# Substitutions in a nanobody against an AbrB/MazE/SpoVT family protein

The target was an AbrB/MazE/SpoVT family DNA-binding domain-containing protein from a Saprospiraceae bacterium, or possibly one domain of it.

Target sequence: MKLRTNKNSLRLRLSQKEVASFQQYGSIEECVNFSDQNSDCLRYSLIQADHEQISVTFINNHIRVYVPLAIASKWFADDQIGFDARILLKGEDYLYVLVEKDYQCLVDRPNEDESNNFPNPNAAKC

Starting nanobody: EVQLVESGGGVVQPGGSLRLSCVASRINFRLRIMAWYRQTPGNQRDWLATINTRGLTGYADSVKGRFTVSRDNAKNTVYLQMNSLRPEDTALYYCRDMIKRYWGQGTLVTVSS

Backbone model:
Amino acid sequence: MKLRTNKNSLRLRLSQKEVASFQQYGSIEECVNFSDQNSDCLRYSLIQADHEQISVTFINNHIRVYVPLAIASKWFADDQIGFDARILLKGEDYLYVLVEKDYQCLVDRPNEDESNNFPNPNAAKC
Amino acid sequence: EVQLVESGGGVVQPGGSLRLSCVASRINFRLRIMAWYRQTPGNQRDWLATINTRGLTGYADSVKGRFTVSRDNAKNTVYLQMNSLRPEDTALYYCRDMIKRYWGQGTLVTVSS
């Protein structure tokens, strides 16, 4: 599961196997170790939840993205690439959250393993 | 090949209750996410409820507090308990295996006085 951030945003990209695992088990999690100390681990998870809206928590170095079952179900059932939300903060500030399927690209990406990405429905473009 | 068979539909008075069943065959049912939808003539199928592999449930606002989804993995069956039925609940009700994107044939529920 790929984590990307740009400004005040979170982007999660899931391979075909990772989407299947998320669908089957209700959650998927990655851990990035920064040192040999257990406290120096960043965890990030995508979690199916009984919520009305997409929400995010960051507690104890753990990013949790909660996805309502309605949104997850539609995403599993449709050819939908992804879904997003704007999580309101103070004033006019927000956290932008994007979750999407990681499609295989016809253009070579020598620094990425695309073997488990979804088949590109727009195969002429990447 | 997955087959989904809905049953338990019928005619009921407003305020009444029905229990729908959906029996799945030729799948590892305990590993599947199951959902209920309904459709009125001329409209898209509306999502109602989902139950994941761990038994976590979610509901559309229109049915929350009145409908309950449950599953029996030993019987390969998902249920929709419908209470406090209203005339606007009249529809063809479908179950769905969310992994295979397969639909059942539906069961008709009519709520009328």

Residues are numbered sequentially along each chain, not by an antibody scheme. All structures and binding changes here were computed, and none was measured.

The starting design sat mainly against two helical stretches of the target. Binder L31, I33, T53, R54 and I99 met the first, at target Q23 to Y25. Binder I33, W47, T50, L56, M98 and R101 met the second, between target L69 and A77. At the edges, binder L56 reached target Q48 and A49, and binder K64 and R101 formed salt bridges with target E52 and D79, respectively.

## I33->N/R101->L

I33->N/R101->L was predicted to bind worse than the starting design. In CDR1, I33 had packed against target Q23 and F76, while R101 in CDR3 had bonded to the target's A77 backbone and D79. The variant could not be placed reliably, and either substitution could have been responsible.

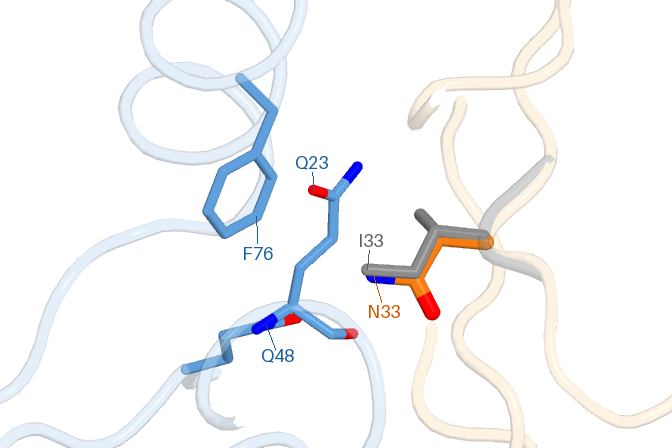
I33->N overlaid on the earlier pose near target Q23, Q48 and F76, with the old side chain gray, the new one orange and target residues blue. Dashes in these pictures mark polar contacts in a single prediction; a bond that most other predictions lack is treated as absent in the text.

## I33->W/L56->E

I33->W/L56->E scored below the starting design, and its binding mode was uncertain. Tryptophan may have crowded the space beside target Q23 and F76. Alternatively, glutamate may have brought an unwelcome charge to where CDR2's L56 had packed on target Q48, A49 and L69.

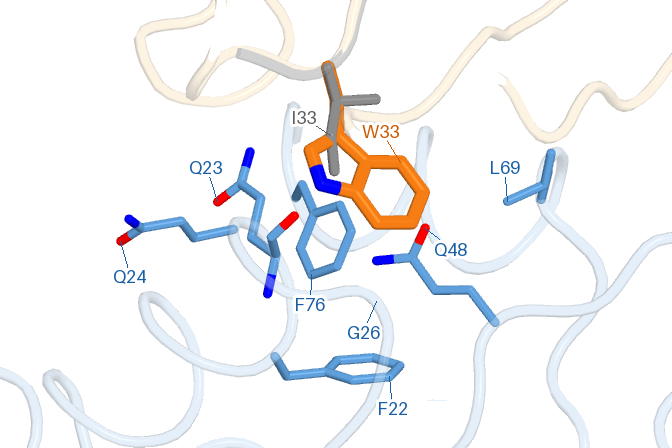
I33->W overlaid on the earlier pose near target Q23, Q24 and F76.

## R54->L/R101->W

R54->L/R101->W was expected to be a weaker binder. It removed two positive charges, one from a CDR2 residue lying on target Y25 and one paired with target D79. No dependable structure emerged, and the two effects could not be separated.

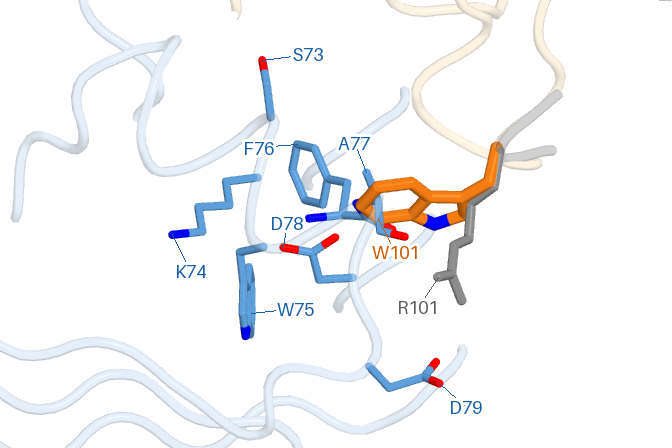
R101->W overlaid on the earlier pose near target F76, A77, D78 and D79.

## I99->Y

I99->Y was expected to reduce affinity. The CDR3 isoleucine had rested against target Q23, and with tyrosine the complex had no well-defined arrangement. The larger ring may have fitted poorly in this version of the interface.

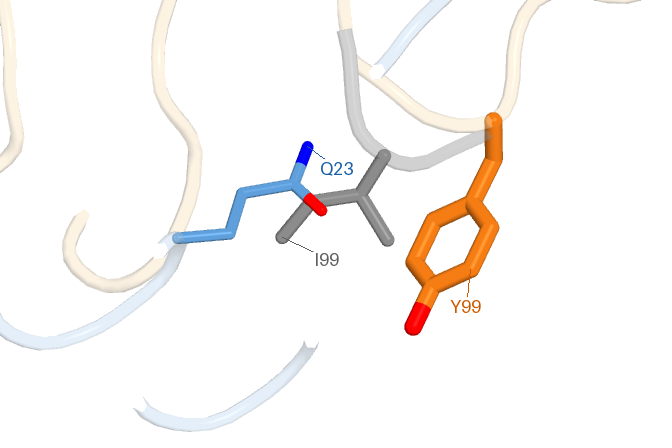
I99->Y overlaid on the earlier pose near target Q23.

## T57->R

T57->R was predicted to bind better and became the working design. In CDR2, threonine had grazed target D50 and L69, and arginine only brushed L69, so direct contact did not explain the gain.

Elsewhere, binder W47, M98 and I99 gained packing on target S73, A77 and Q24, respectively, and binder D61 no longer lay close to the like-charged target E52. The nanobody may have settled into a more favorable position.

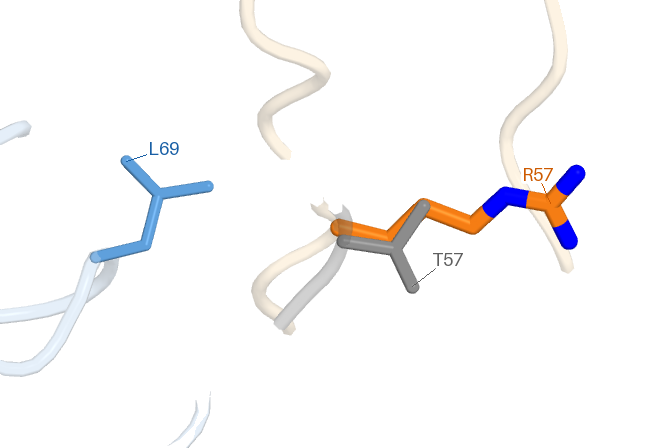
T57->R beside target L69.

## N52->V/R54->S

N52->V/R54->S scored far below the working design. Valine could not reproduce the hydrogen bond from CDR2's N52 to target Q48, and serine replaced an arginine that by now only skimmed target Y25. The placement became unreliable, with neither change isolated as the cause.

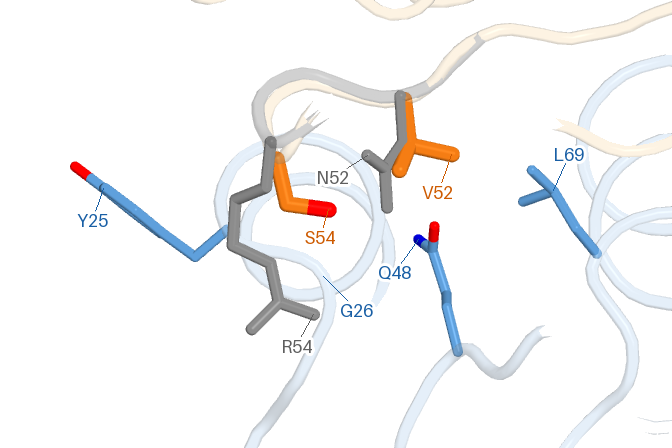
N52->V/R54->S overlaid on the earlier pose near target Y25, G26 and Q48.

## T53->V/R54->N

T53->V/R54->N was expected to hurt binding badly. Valine resembles threonine in shape but lacks its hydroxyl, so it probably could not keep the hydrogen bond to the target's Q24 backbone. The binding mode was unresolved, however, and losing binder R54 beside target Y25 may have mattered as much.

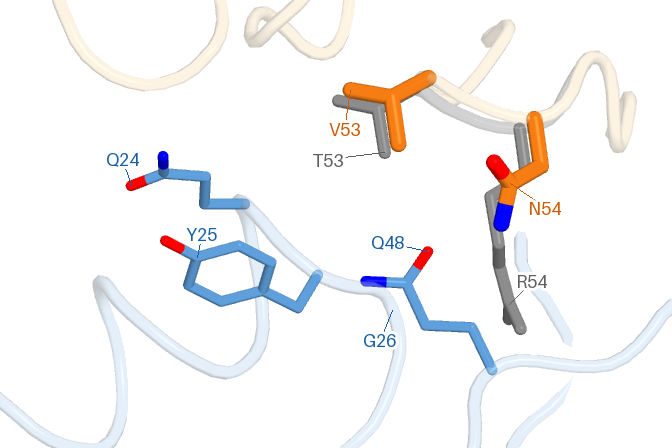
T53->V/R54->N overlaid on the earlier pose near target Q24 and Y25.

## R101->K

R101->K scored about level with the working design and was not kept. Arginine had bonded to the target's F76 backbone and paired with target D79, but it also sat near the target's own positively charged K101. The new lysine made only slight contact with F76. Relief from repulsion may have offset the lost bonds, or those bonds contributed little.

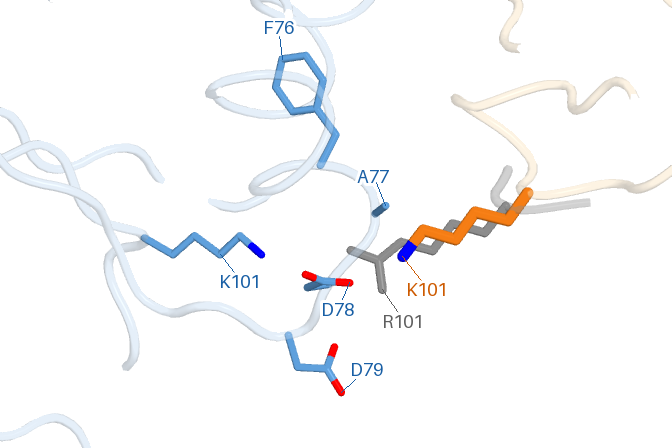
R101->K near target F76, D79 and K101.

## N52->S

N52->S was predicted to bind much worse, with no trustworthy placement. Serine is polar but shorter than asparagine, and it may have been unable to reach target Q48. Together with the valine variant, this suggested that the position needed both hydrogen bonding and the right length.

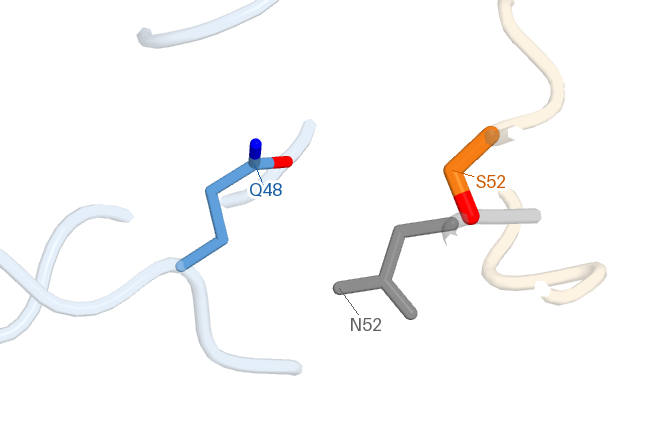
N52->S beside target Q48.

## I99->P

I99->P was expected to be a weaker binder. Isoleucine had been packing on target Q23 and Q24, and the proline variant gave no clear complex. Proline has less reach and restricts the backbone, which may have distorted CDR3.

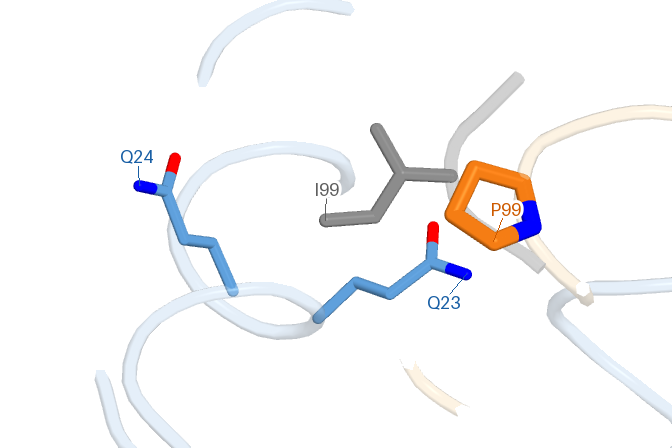
I99->P near target Q23 and Q24.

## L31->K/R57->T

L31->K/R57->T scored below the working design, and its orientation was uncertain. Binder L31 and R57 had only grazed target Q24 and L69, respectively, so their contacts offered little explanation. Restoring threonine reversed an earlier gain, though the new CDR1 charge may have added a cost of its own.

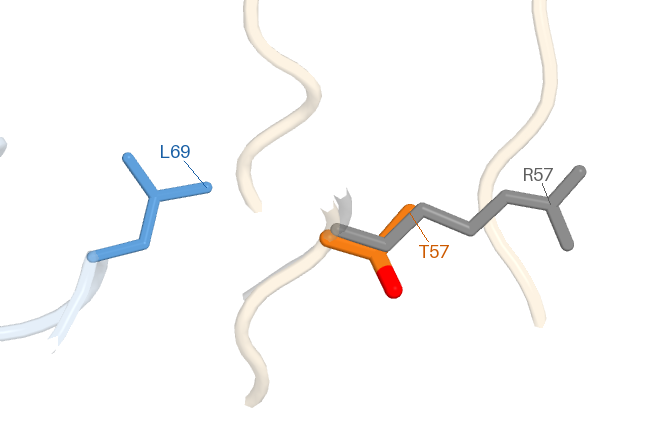
R57->T beside target L69.

## R96->K

R96->K was expected to reduce affinity sharply. Arginine at the base of CDR3 had packed on target A77, and the lysine variant could not be positioned with confidence. Since both residues are positive, arginine's length or flat guanidinium group probably mattered beyond its charge.

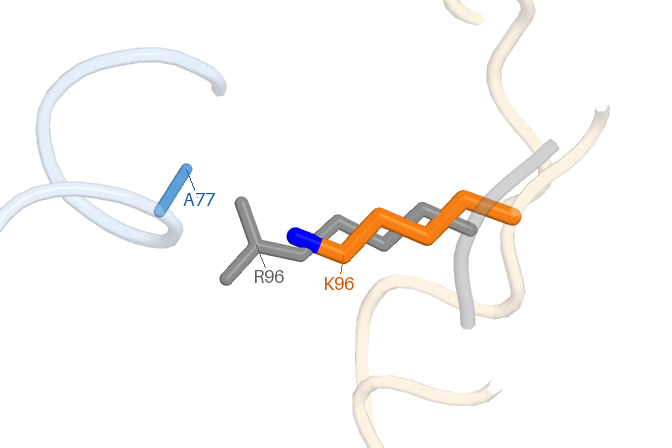
R96->K beside target A77.

## M98->L

M98->L was predicted to bind much better and was carried forward with R57. In CDR3, methionine had packed on target A77, whereas leucine lay against S73 on the same helix. Binder R101 gained a hydrogen bond to the target's D78 backbone, and binder I99 lost its packing on target Q24. The shorter, less flexible leucine may have seated the loop better, although these modest shifts did not fully explain so large a gain.

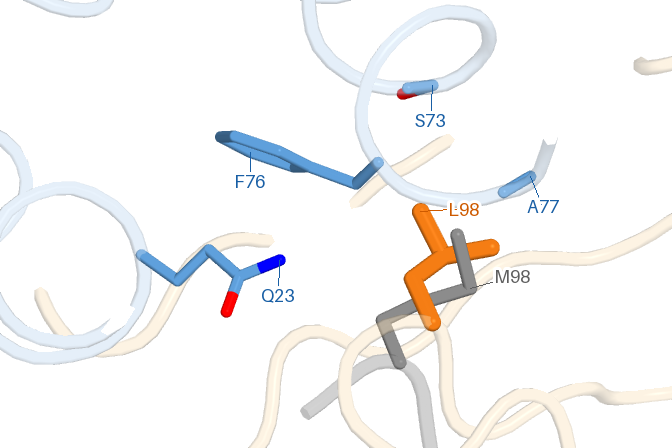
M98->L near target Q23, S73, F76 and A77.

## T53->R

T53->R scored far below the working design. Threonine had packed on target Q24 and bonded to its backbone, while arginine lay against target Y25 instead. Binder L98 left target S73, and binder R101 lost its bonds to target D78 and D79.

New packing of binder T50 on target S73 and a backbone bond from L98 to target Q23 did not compensate. The long side chain appeared to have shifted the interface well beyond CDR2.

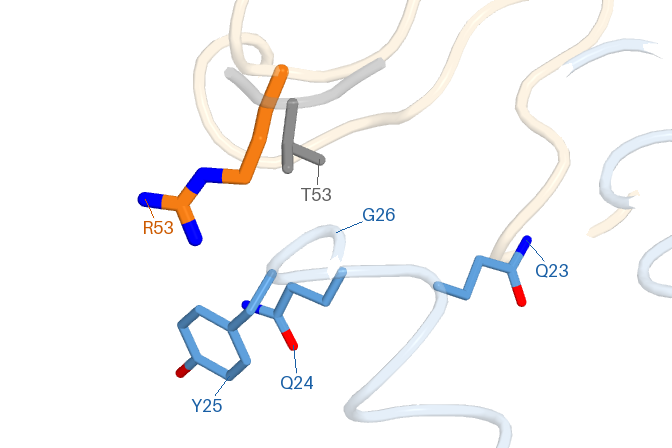
T53->R near target Q23, Q24, Y25 and G26.

## R54->Q

R54->Q was expected to be a much weaker binder and had no reliable binding mode. Arginine's slight contact with target Y25 could not account for this. Every variant that replaced binder R54 had fared worse, so its charge or its influence on CDR2 shape may have been important.

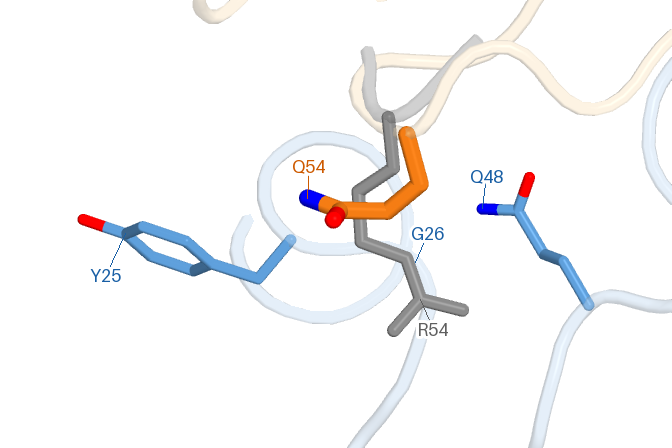
R54->Q near target Y25, G26 and Q48.

## L56->F

L56->F was predicted to bind far worse. Leucine had fitted against target Q48, A49, D50 and L69, and with phenylalanine the placement became doubtful. Both are hydrophobic, so size and shape were the likelier problem.

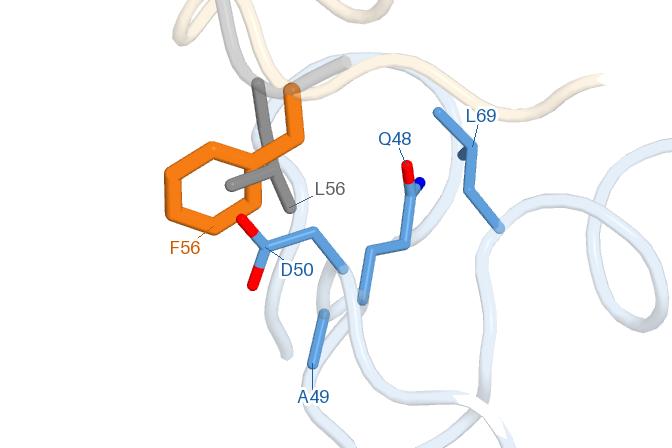
L56->F near target Q48, A49, D50 and L69.

## I33->M/I99->Y

I33->M/I99->Y was expected to enhance affinity, and both substitutions joined the working design. Methionine kept the packing on target Q23 and F76 and also reached Q48, on which binder L56 no longer packed. Tyrosine kept the contact with target Q23, added packing on target A20 and made a backbone hydrogen bond to Q23.

I99->Y alone had scored worse before R57 and L98 were present. The new background or the accompanying M33 may have made room for it, or M33 may have outweighed its cost. Neither substitution could be credited separately.

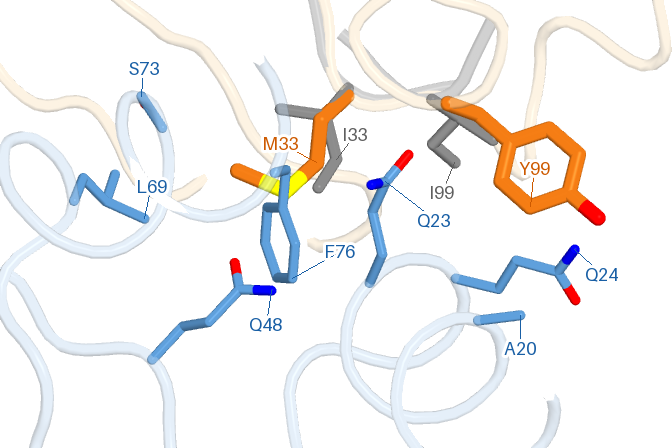
I33->M/I99->Y near target A20, Q23, Q48 and F76.

## L56->W

L56->W scored far below the working design. Leucine had packed on target A49 and D50, whereas tryptophan packed on Q48 and A49. The backbone bond to target Q23 also passed from binder Y99 to L98. As with phenylalanine, the ring seemed too bulky, and here it may have nudged the whole nanobody.

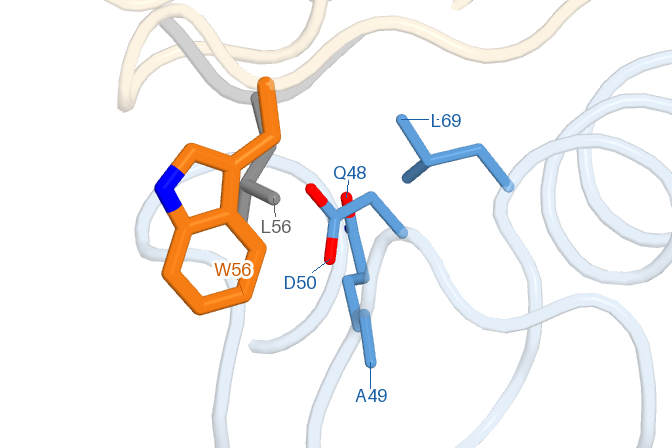
L56->W near target Q48, A49, D50 and L69.

## R96->S

R96->S was expected to hurt binding. Arginine had only brushed target A77, serine made no consistent contact, and binder Y99 lost its backbone bond to target Q23. Given the lysine result as well, R96 may have acted mainly by supporting CDR3.

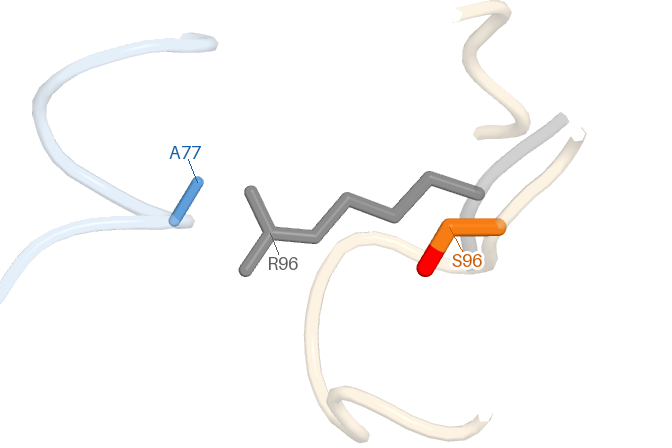
R96->S beside target A77.

## The final design

The best design carried I33->M/T57->R/M98->L/I99->Y. It was predicted to bind far better than the start, with a confidently modelled interface.

Final nanobody: EVQLVESGGGVVQPGGSLRLSCVASRINFRLRMMAWYRQTPGNQRDWLATINTRGLRGYADSVKGRFTVSRDNAKNTVYLQMNSLRPEDTALYYCRDLYKRYWGQGTLVTVSS

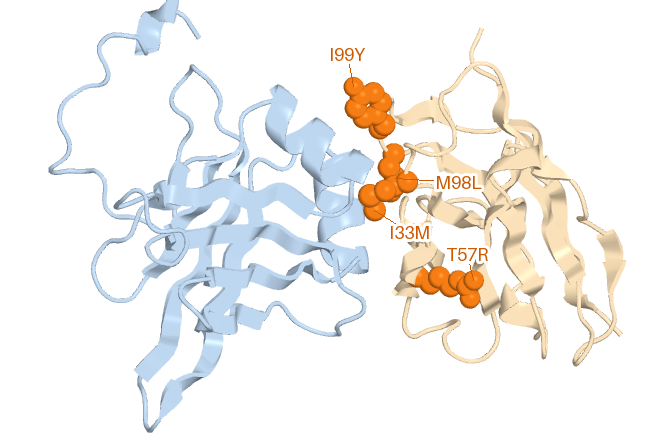
The final complex, with the target pale blue, the binder pale orange and side chains that differ from the start as orange spheres.

## What the predictions favored

Against the target's helices, the predictions favored closely fitted hydrophobic side chains, most clearly leucine at binder position 98 beside target S73. Binder M33 and Y99 were favored as a pair around target A20, Q23, Q48 and F76. Framework W47 packed on target A70 and S73 but was never varied, nor were the polar contacts made by binder T50 and K64.

In CDR2, the preference was for asparagine at 52 to bond with target Q48, a small threonine at 53 against the target's Q24 backbone, and leucine at 56 beside target A49 and D50. Arginine was preferred at binder positions 54, 57 and 96 despite little direct contact, while lysine served about as well at 101.

The changes to avoid were aromatic rings at binder position 56, a long side chain at 53, proline at 99, and replacement of N52, R54 or R96, even with chemically similar residues.